Reading an antibody and toxin interface through its side chains

The surface this antibody covers is a mostly helical patch on a bacterial toxin, together with some neighbouring loop. Leucines and an alanine sit there among polar and charged side chains. The binder is an Fv, the paired variable domains of a heavy chain (HC) and a light chain (LC).

The toxin sequence: MDGKASRDDITEYLVRVKKLASSGEFDFVPRRKNLQSLAKHGLLPVDVKDEIIDLVVENYYKGPKQDYDPNRPGDIWEFIKKVDGVRFYIKLKIVHEKGSDILKCLSFHED

The starting Fv: VH: QVQLVQSGAEVKKPGASVKVSCKAFGYTFTNYYIHWVRQAPGQGLEWVGWIDPKSGETNYAQKFQGRVTMTRDTSISTAYMELSRLRSDDTAVYYCARGERPRSTFDIWGQGTMVTVSS VL: DIQMTQSPSSVSASVGDRVTIACRASESIYFFLNWYQQRPGKAPQLLIYANSILDSGVPSRFSGSGSGTDFTLTINSLQPEDFATYYCQQYWGYPLTFGGGTKLEIK

Predicted structure:
């Protein structure tokens, strides 16, 4: 995929994202850049999930896109969202683990 | 000038309730959470909870759950904290505070409201 | 709940001194730490957020360092207006919690 999705594709993806995040099938990856950006902007880790639940098609940036690491299955979707006046870069991936799908937030940091 | 102005000191008997007000000036009230933090005489700071003025959503420290109610009136940019079934160990200065980031960091504080609970 | 422990509980120092104040969290809070200054009879004022970022208008003689569970506030070249009580506060999890405070007194 060249990283260019239709509005219908984005909408369908966001339905999946909302379902997984709302049901607790959600993993925020605690990378230094993510954590430093949250701390700088006074956001708690729980705020990340809430902001992802509220993503809309207009936040779409890129994807689906295959992960550059062949040992990391799943397509990457990228979004940009303004949170409290600050532009955040958001990178998401849905992976199948232990018989169920899990939404991973790989990036949530100042753009 | 950004500021938070609180209501005056209160003296209460055990078992009563108190309602403290916090009026915001100089910024858009609904853009920032209002937190309440108390300080018993000669003691440190204790977080009571927050209210999101936009939605009215609240989050209370478990210690105060069932006794505290936080509300707001967006038409007058004012937050309120009501604490019921007062005990002598509720004697404290009660501060309201705004976050520089709306959810967690307290960049603007009110002047404090002394609440004294005594027989 | 995440417990925040400050040390020392008080310190005496002279104008011009360098002072350090320690704050320890009962579990990792990464960089999710604020520092406040409280002068006698006044409300607290934000000094540092996100562990090491000075709030607007705070003099550069203040600095914060550390990560995880161990944090330090440093005041270089102490000034008369710095004699106050200092509090750390974590925001990694609810309830938000403060350290017990460190009172900085003039020697």
């Amino acid at each position: 995929m060249d990283g260019k999705a239709s509005r219908d594709d984005i909408t369908e993806y966001l339905v999946r994202v909302k379902k997984l995040a709302s049901s607790g099938e959600f993993d925020f990856v605690p990378r230094r850049k993510n954590l430093q950006s949250l701390a700088k902007h006074g956001l708690l880790p729980v705020d990340v999930k809430d902001e992802i639940i509220d993503l809309v098609v207009e936040n779409y940036y890129k994807g689906p896109k295959q992960d550059y690491d062949p040992n990391r299955p799943g397509d990457i979707w990228e979004f940009i969202k303004k949170v409290d006046g600050v532009r955040f870069y958001i990178k998401l991936k849905i992976v199948h683990e232990k018989g169920s799908d899990i939404l991973k937030c790989l990036s949530f940091h100042e753009d | 000038q950004v500021q938070l102005v609180q209501s005056g000191a209160e003296v209460k008997k055990p078992g009563a309730s108190v309602k403290v007000s916090c009026k915001a000036f100089g910024y858009t009230f609904t853009n920032y959470y209002i937190h309440w933090v108390r300080q018993a005489p000669g003691q440190g700071l204790e977080w009571v909870g927050w209210i999101d003025p936009k939605s009215g959503e609240t989050n209370y420290a478990q210690k105060f759950q069932g006794r505290v109610t936080m509300t707001r009136d967006t038409s007058i940019s004012t937050a309120y904290m009501e604490l019921s079934r007062l005990r002598s160990d509720d004697t404290a200065v009660y501060y309201c505070a705004r976050g520089e980031r709306p959810r967690s960091t307290f960049d603007i504080w009110g002047q404090g409201t002394m609440v004294t609970v005594s027989s | 709940d995440i417990q925040m422990t400050q040390s020392p509980s008080s310190v005496s120092a002279s104008v011009g001194d360098r002072v350090t104040i320690a704050c320890r969290a009962s579990e990792s809070i990464y960089f999710f730490l604020n520092w406040y200054q409280q002068r006698p009879g006044k409300a607290p004022q934000l000094l540092i957020y996100a562990n090491s970022i000075l709030d607007s208008g705070v003099p550069s003689r203040f600095s914060g360092s550390g990560s995880g569970t161990d944090f330090t506030l440093t005041i270089n070249s102490l000034q008369p207006e710095d004699f106050a009580t200092y509090y750390c506060q974590q925001y990694w999890g609810y309830p938000l919690t403060f350290g017990g405070g460190t009172k900085l007194e003039i020697k």

Every structure and binding effect here comes from computation, and none is measured. Positions are numbered sequentially along each chain, without an antibody numbering scheme. Each mutant is made from the working design, meaning the best so far, and is compared with it. Changes are kept only when I say so.

The first change is E to F at HC position 100, in the third heavy-chain binding loop, CDR-H3. The glutamate has no lasting contact with the toxin. If I had to sum up the predicted binding in a word, it'd be better. The phenylalanine rests against toxin D84, so the gain may come from added packing, from removing a negative charge near an aspartate, or both. This becomes the working design.

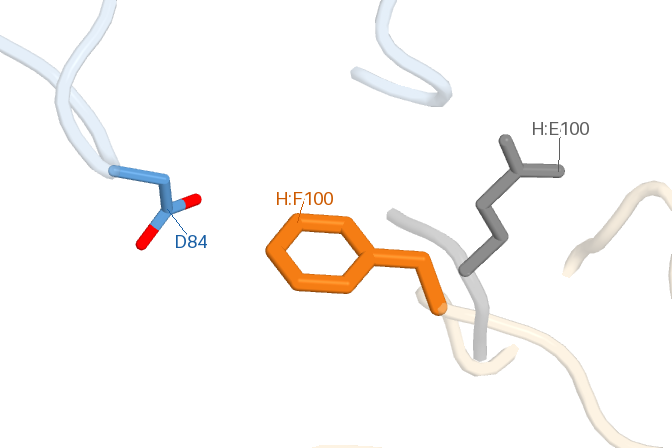
E to F at HC position 100 beside toxin D84, with the old side chain gray, the new one orange and the toxin's residues blue. In every panel, a dashed line is a polar contact in that particular model; a bond that most other predictions lack is treated as absent in the text.

Further along the loop comes S to N at HC position 104, where the serine makes no consistent contact. The predicted effect on binding, judged against the working design, is a reduction. The asparagine hydrogen bonds to the backbone of toxin G42 and touches toxin L44, but the antibody shifts. LC Y91 and LC W92 gain packing, while HC F100 loses toxin D84 and HC R101 loses toxin H41 and G42. The new contacts apparently don't repay the losses.

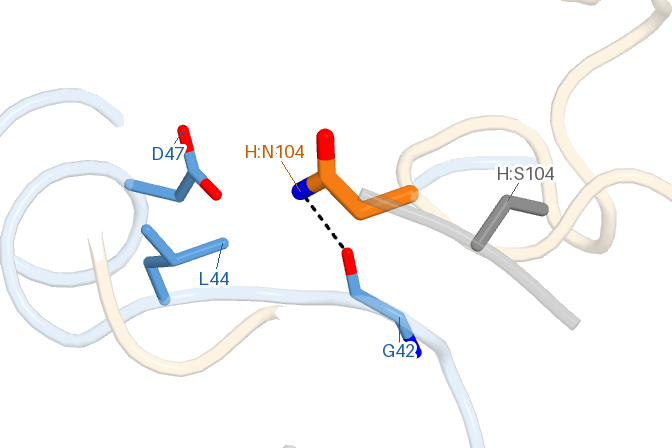
S to N at HC position 104, with toxin G42, L44 and D47.

The next mutant pairs G to A at HC position 99 with F to L at HC position 100. The glycine has no regular partner, and the phenylalanine lies against toxin D84. This mutant is predicted to be a far weaker binder than the working design. No reliable bound structure emerges, and I can't separate a possibly stiffer loop from the loss of the ring.

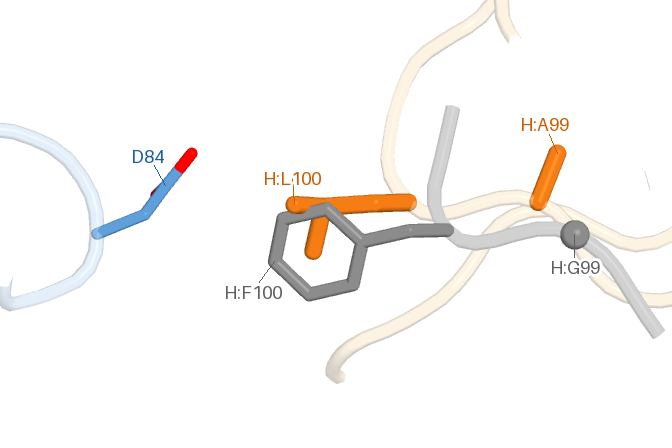
G to A at HC position 99 and F to L at HC position 100, with toxin D84.

Now take R to Y at HC position 103, where the arginine leans on toxin L44. In brief, the prediction is much worse. The antibody can't be placed with confidence. Perhaps a broad, rigid ring fits poorly where a flexible chain can bend around the leucine.

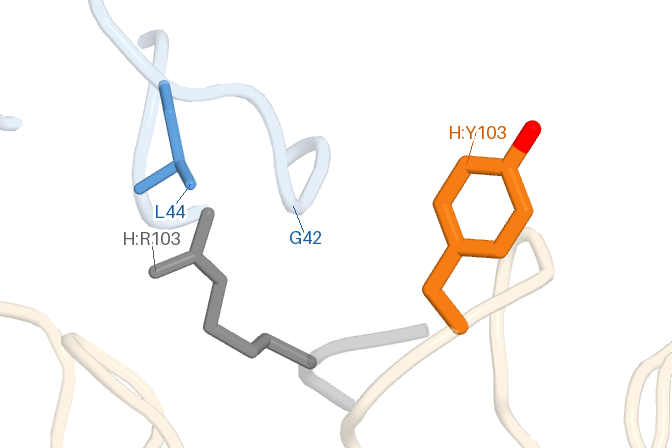
R to Y at HC position 103, overlaid on the earlier pose, with toxin G42 and L44.

In the light-chain framework, Y to A at LC position 49 changes a residue that packs against toxin K40. The computed effect on binding is a large reduction, and the binding arrangement becomes uncertain. An aromatic ring makes a good resting surface for a lysine's hydrocarbon stem, and alanine is probably too short to supply one.

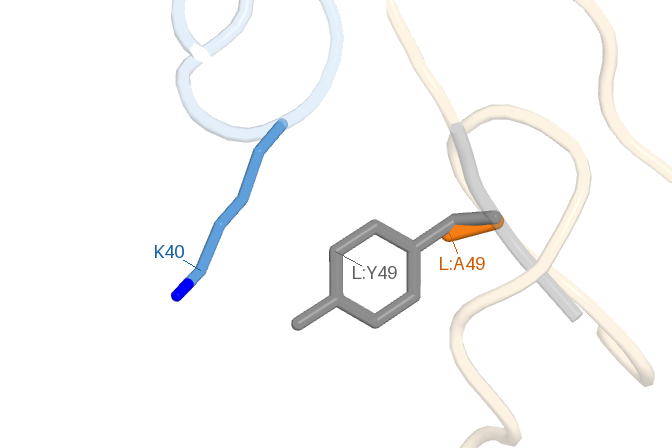
Y to A at LC position 49, with toxin K40.

Another mutant combines R to L at HC position 101 with A to Y at LC position 50, in CDR-L2. The arginine hydrogen bonds to the backbone of toxin H41, packs against toxin G42 and L43, and forms a salt bridge with toxin D84. The alanine touches toxin A39 and K40. This pair is expected to bind far more weakly than the working design. There is no dependable structure to inspect, though lost charge pairing and crowding by the tyrosine are both plausible.

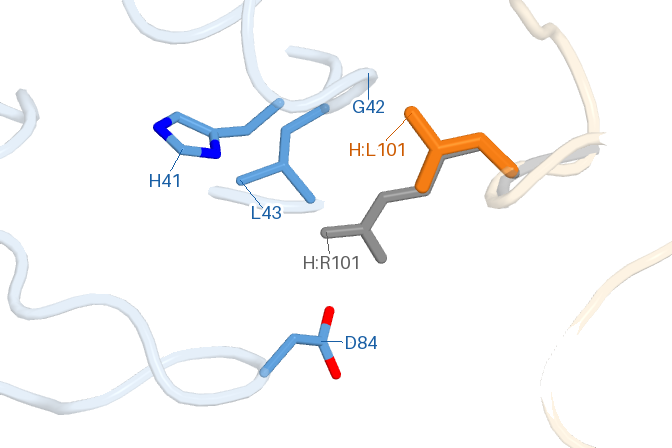
R to L at HC position 101, overlaid on the earlier pose, with toxin H41, G42, L43 and D84.

In CDR-L1, F to L at LC position 32 replaces a ring that meets toxin L38, A39 and L44. My short summary of the prediction is far worse, with the complex left unresolved. Leucine is also hydrophobic, which suggests that this nonpolar patch needs the ring's reach or flat shape as well.

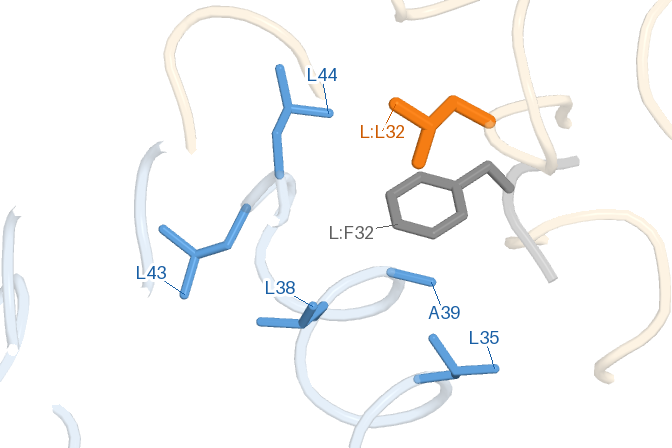
F to L at LC position 32, with toxin L35, L38, A39, L43 and L44.

The same loop next takes F to T at LC position 31 and F to V at LC position 32. The first ring covers toxin R32, L35 and Q36, and the second toxin L38, A39 and L44. Against the working design, modelled binding drops steeply. No trustworthy pose results. Short, branched side chains probably cover too little of the helix, though the threonine's share is unknown.

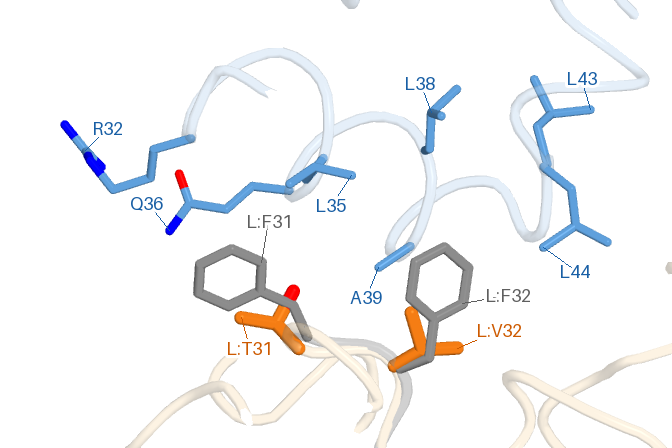
F to T at LC position 31 and F to V at LC position 32, overlaid on the earlier pose, with toxin residues including R32, Q36, L38 and L44.

Back in CDR-H3, G to A at HC position 99 comes with R to G at HC position 101. The original glycine has no stable contact, while the arginine engages toxin H41, G42, L43 and D84. The mutant is a much weaker binder in the prediction, and its placement is unclear. Losing the arginine side chain is a likely cause, but the alanine may contribute too.

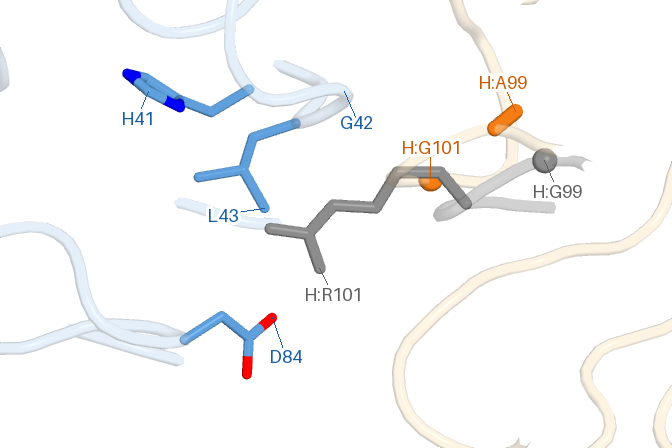
G to A at HC position 99 and R to G at HC position 101, with toxin H41, G42, L43 and D84.

A to Q at LC position 50 changes the small residue facing toxin A39 and K40. Put briefly, predicted binding is much worse. The model settles on no convincing complex. I suspect the helix passes so close here that a methyl group fits and a longer side chain doesn't.

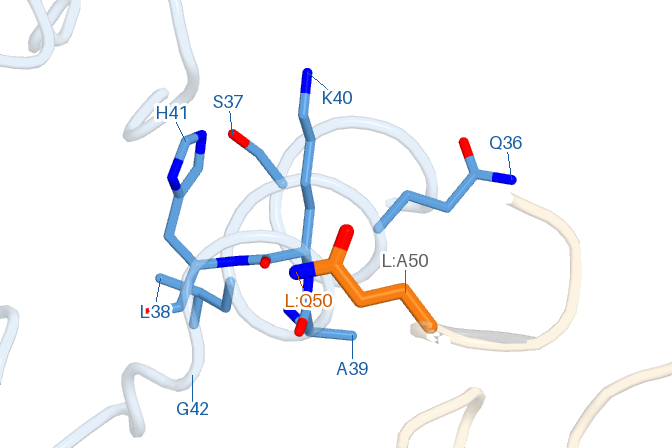
A to Q at LC position 50, overlaid on the earlier pose, with toxin Q36 through G42.

Next are R to P at HC position 101 and R to A at HC position 103. The former arginine links the toxin's H41 to L43 stretch with its D84, and the latter touches toxin L44. The expected effect on binding is a large loss, with no clear bound arrangement. Proline can't form the salt bridge and may reshape the loop, but neither change is tested alone.

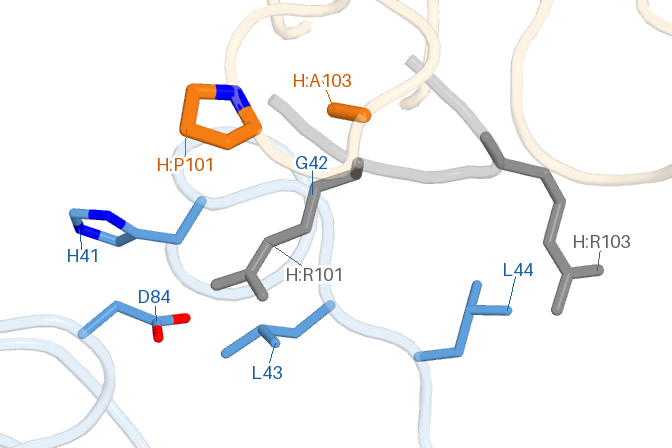
R to P at HC position 101 and R to A at HC position 103, overlaid on the earlier pose, with toxin H41 through L44 and D84.

R to P at HC position 103 is then paired with Y to F at LC position 91, in CDR-L3. The arginine contacts toxin L44, and the tyrosine hydrogen bonds to the backbone of toxin A39. This mutant is computed to bind far more weakly than the working design. Its contacts can't be read reliably. A constrained CDR-H3, the missing tyrosine hydroxyl, or both could be responsible.

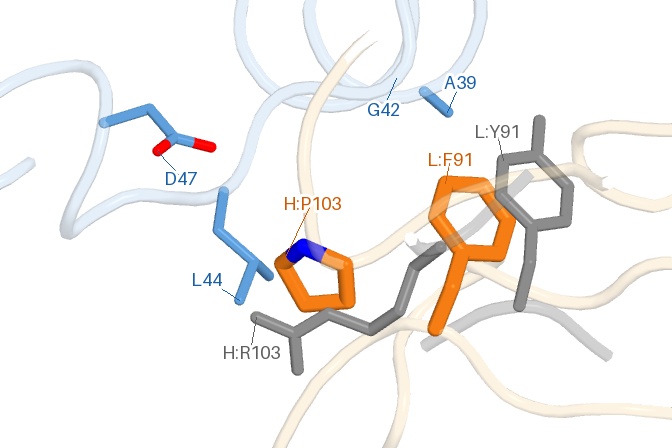
R to P at HC position 103 and Y to F at LC position 91, with toxin A39, G42, L44 and D47.

Y to R at LC position 91 replaces only that tyrosine, the partner of toxin A39's backbone. In a word, the prediction is worse. The arginine instead packs against toxin G42 and hydrogen bonds to its backbone, while HC R101 loses its bond to toxin H41. The relocated hydrogen bond seems an incomplete substitute.

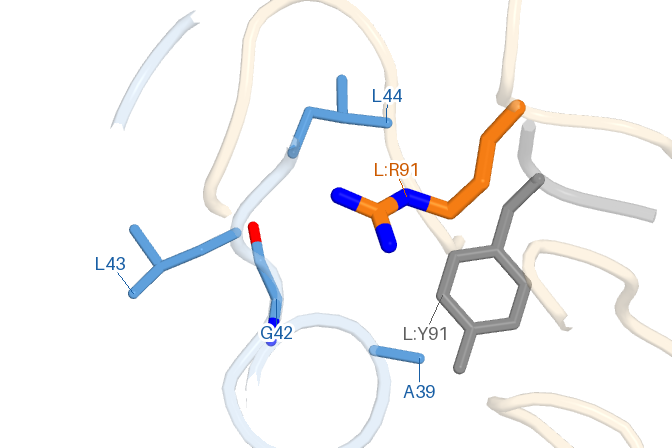
Y to R at LC position 91, with toxin A39, G42, L43 and L44.

Now R to S at HC position 103 comes with Y to F at LC position 94, in CDR-L3. The arginine rests on toxin L44, and the tyrosine has no persistent contact. The predicted effect on binding, judged against the working design, is a large improvement, and both changes are carried forward. The serine still touches toxin L44, the phenylalanine still has no regular partner, and LC Y91 gains packing against toxin A39. Those contacts explain little of so large a gain. A smaller residue at HC position 103 may let the loops settle, but neither change can claim the credit alone.

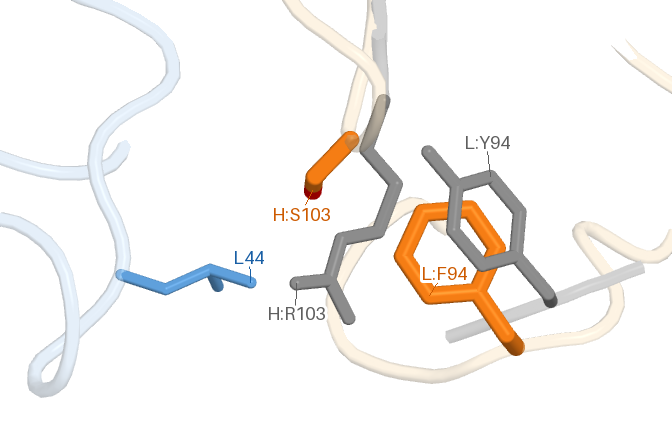
R to S at HC position 103 and Y to F at LC position 94, with toxin L44.

On this new working design come Y to N at LC position 30 and F to D at LC position 32. The tyrosine lies against toxin L35, and the phenylalanine against toxin L38, A39 and L44. The mutant is predicted to be a far weaker binder, with no well-defined pose. Burying an aspartate among leucines should be costly, and the asparagine may give up further packing.

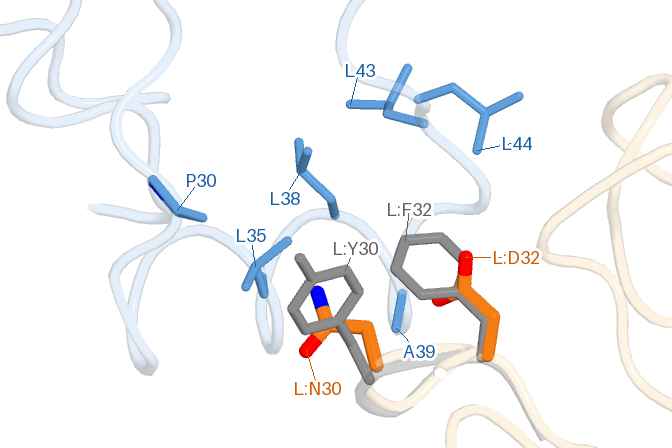
Y to N at LC position 30 and F to D at LC position 32, overlaid on the earlier pose, with toxin residues including L35, L38, A39 and L44.

Y to R at LC position 91 returns in this background, where the tyrosine both packs against toxin A39 and bonds to its backbone. Summed up, the computed result is far worse. The arginine touches toxin G42 and bonds to the backbone of toxin L43. The penalty may be larger this time because the tyrosine now has more to lose.

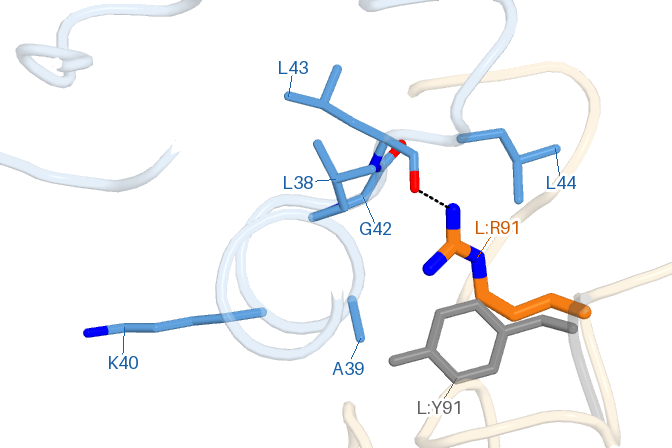
Y to R at LC position 91, with toxin L38, A39, K40, G42, L43 and L44.

Another mutant joins F to L at LC position 31 with Y to W at LC position 91. The phenylalanine covers toxin R32, L35 and Q36, and the tyrosine holds toxin A39. It is expected to bind much more weakly than the working design. The leucine meets toxin L35, Q36 and A39 but misses toxin R32. The tryptophan touches toxin A39, G42 and L44 without the hydrogen bond. The antibody also shifts, and HC R101 loses its packing against toxin G42. Either change could be upsetting the fit.

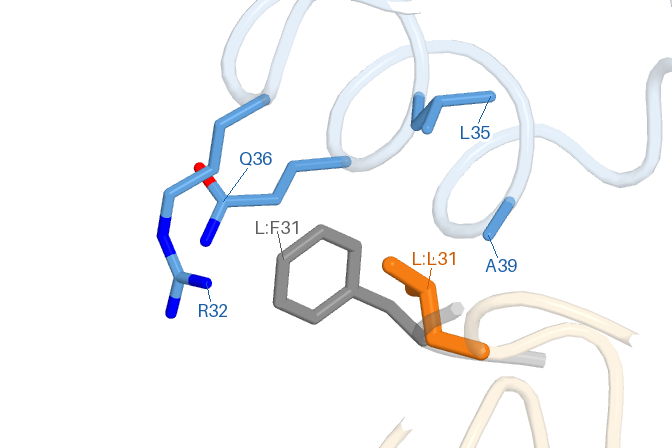
F to L at LC position 31, with toxin R32, L35, Q36 and A39.

The best design overall carries E to F at HC position 100, R to S at HC position 103 and Y to F at LC position 94. It is predicted to bind far better than the start, and its interface is modelled with confidence.

Its sequence: VH: QVQLVQSGAEVKKPGASVKVSCKAFGYTFTNYYIHWVRQAPGQGLEWVGWIDPKSGETNYAQKFQGRVTMTRDTSISTAYMELSRLRSDDTAVYYCARGFRPSSTFDIWGQGTMVTVSS VL: DIQMTQSPSSVSASVGDRVTIACRASESIYFFLNWYQQRPGKAPQLLIYANSILDSGVPSRFSGSGSGTDFTLTINSLQPEDFATYYCQQYWGFPLTFGGGTKLEIK

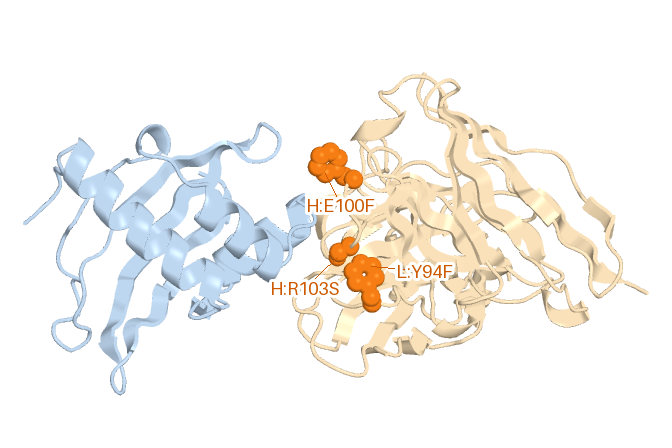
The whole final complex, with the toxin pale blue, the antibody pale orange and the side chains that differ from the start as orange spheres.

Over the toxin's helix and adjoining loop, the predictions favor an aromatic light-chain surface. LC Y30 and LC F31 cover toxin L35 and its surroundings, LC F32 meets toxin L38, A39 and L44, and LC W92 reaches toxin L35, L44 and P45. LC Y49 and LC I53 support toxin K40. Single changes make the clearest case for keeping rings at LC positions 32 and 49, a small residue at LC position 50, and a tyrosine at LC position 91 bonded to the backbone of toxin A39.

In CDR-H3, they favor phenylalanine over glutamate at HC position 100, beside toxin D84. They also support arginine at HC position 101 for its salt bridge, and serine at HC position 103 together with phenylalanine at LC position 94, though that evidence comes from paired changes. The things to avoid, by these predictions, are shrinking the contact rings, putting charge against the leucine patch, enlarging LC A50, placing tyrosine at HC position 103, and accepting a new hydrogen bond that displaces established contacts.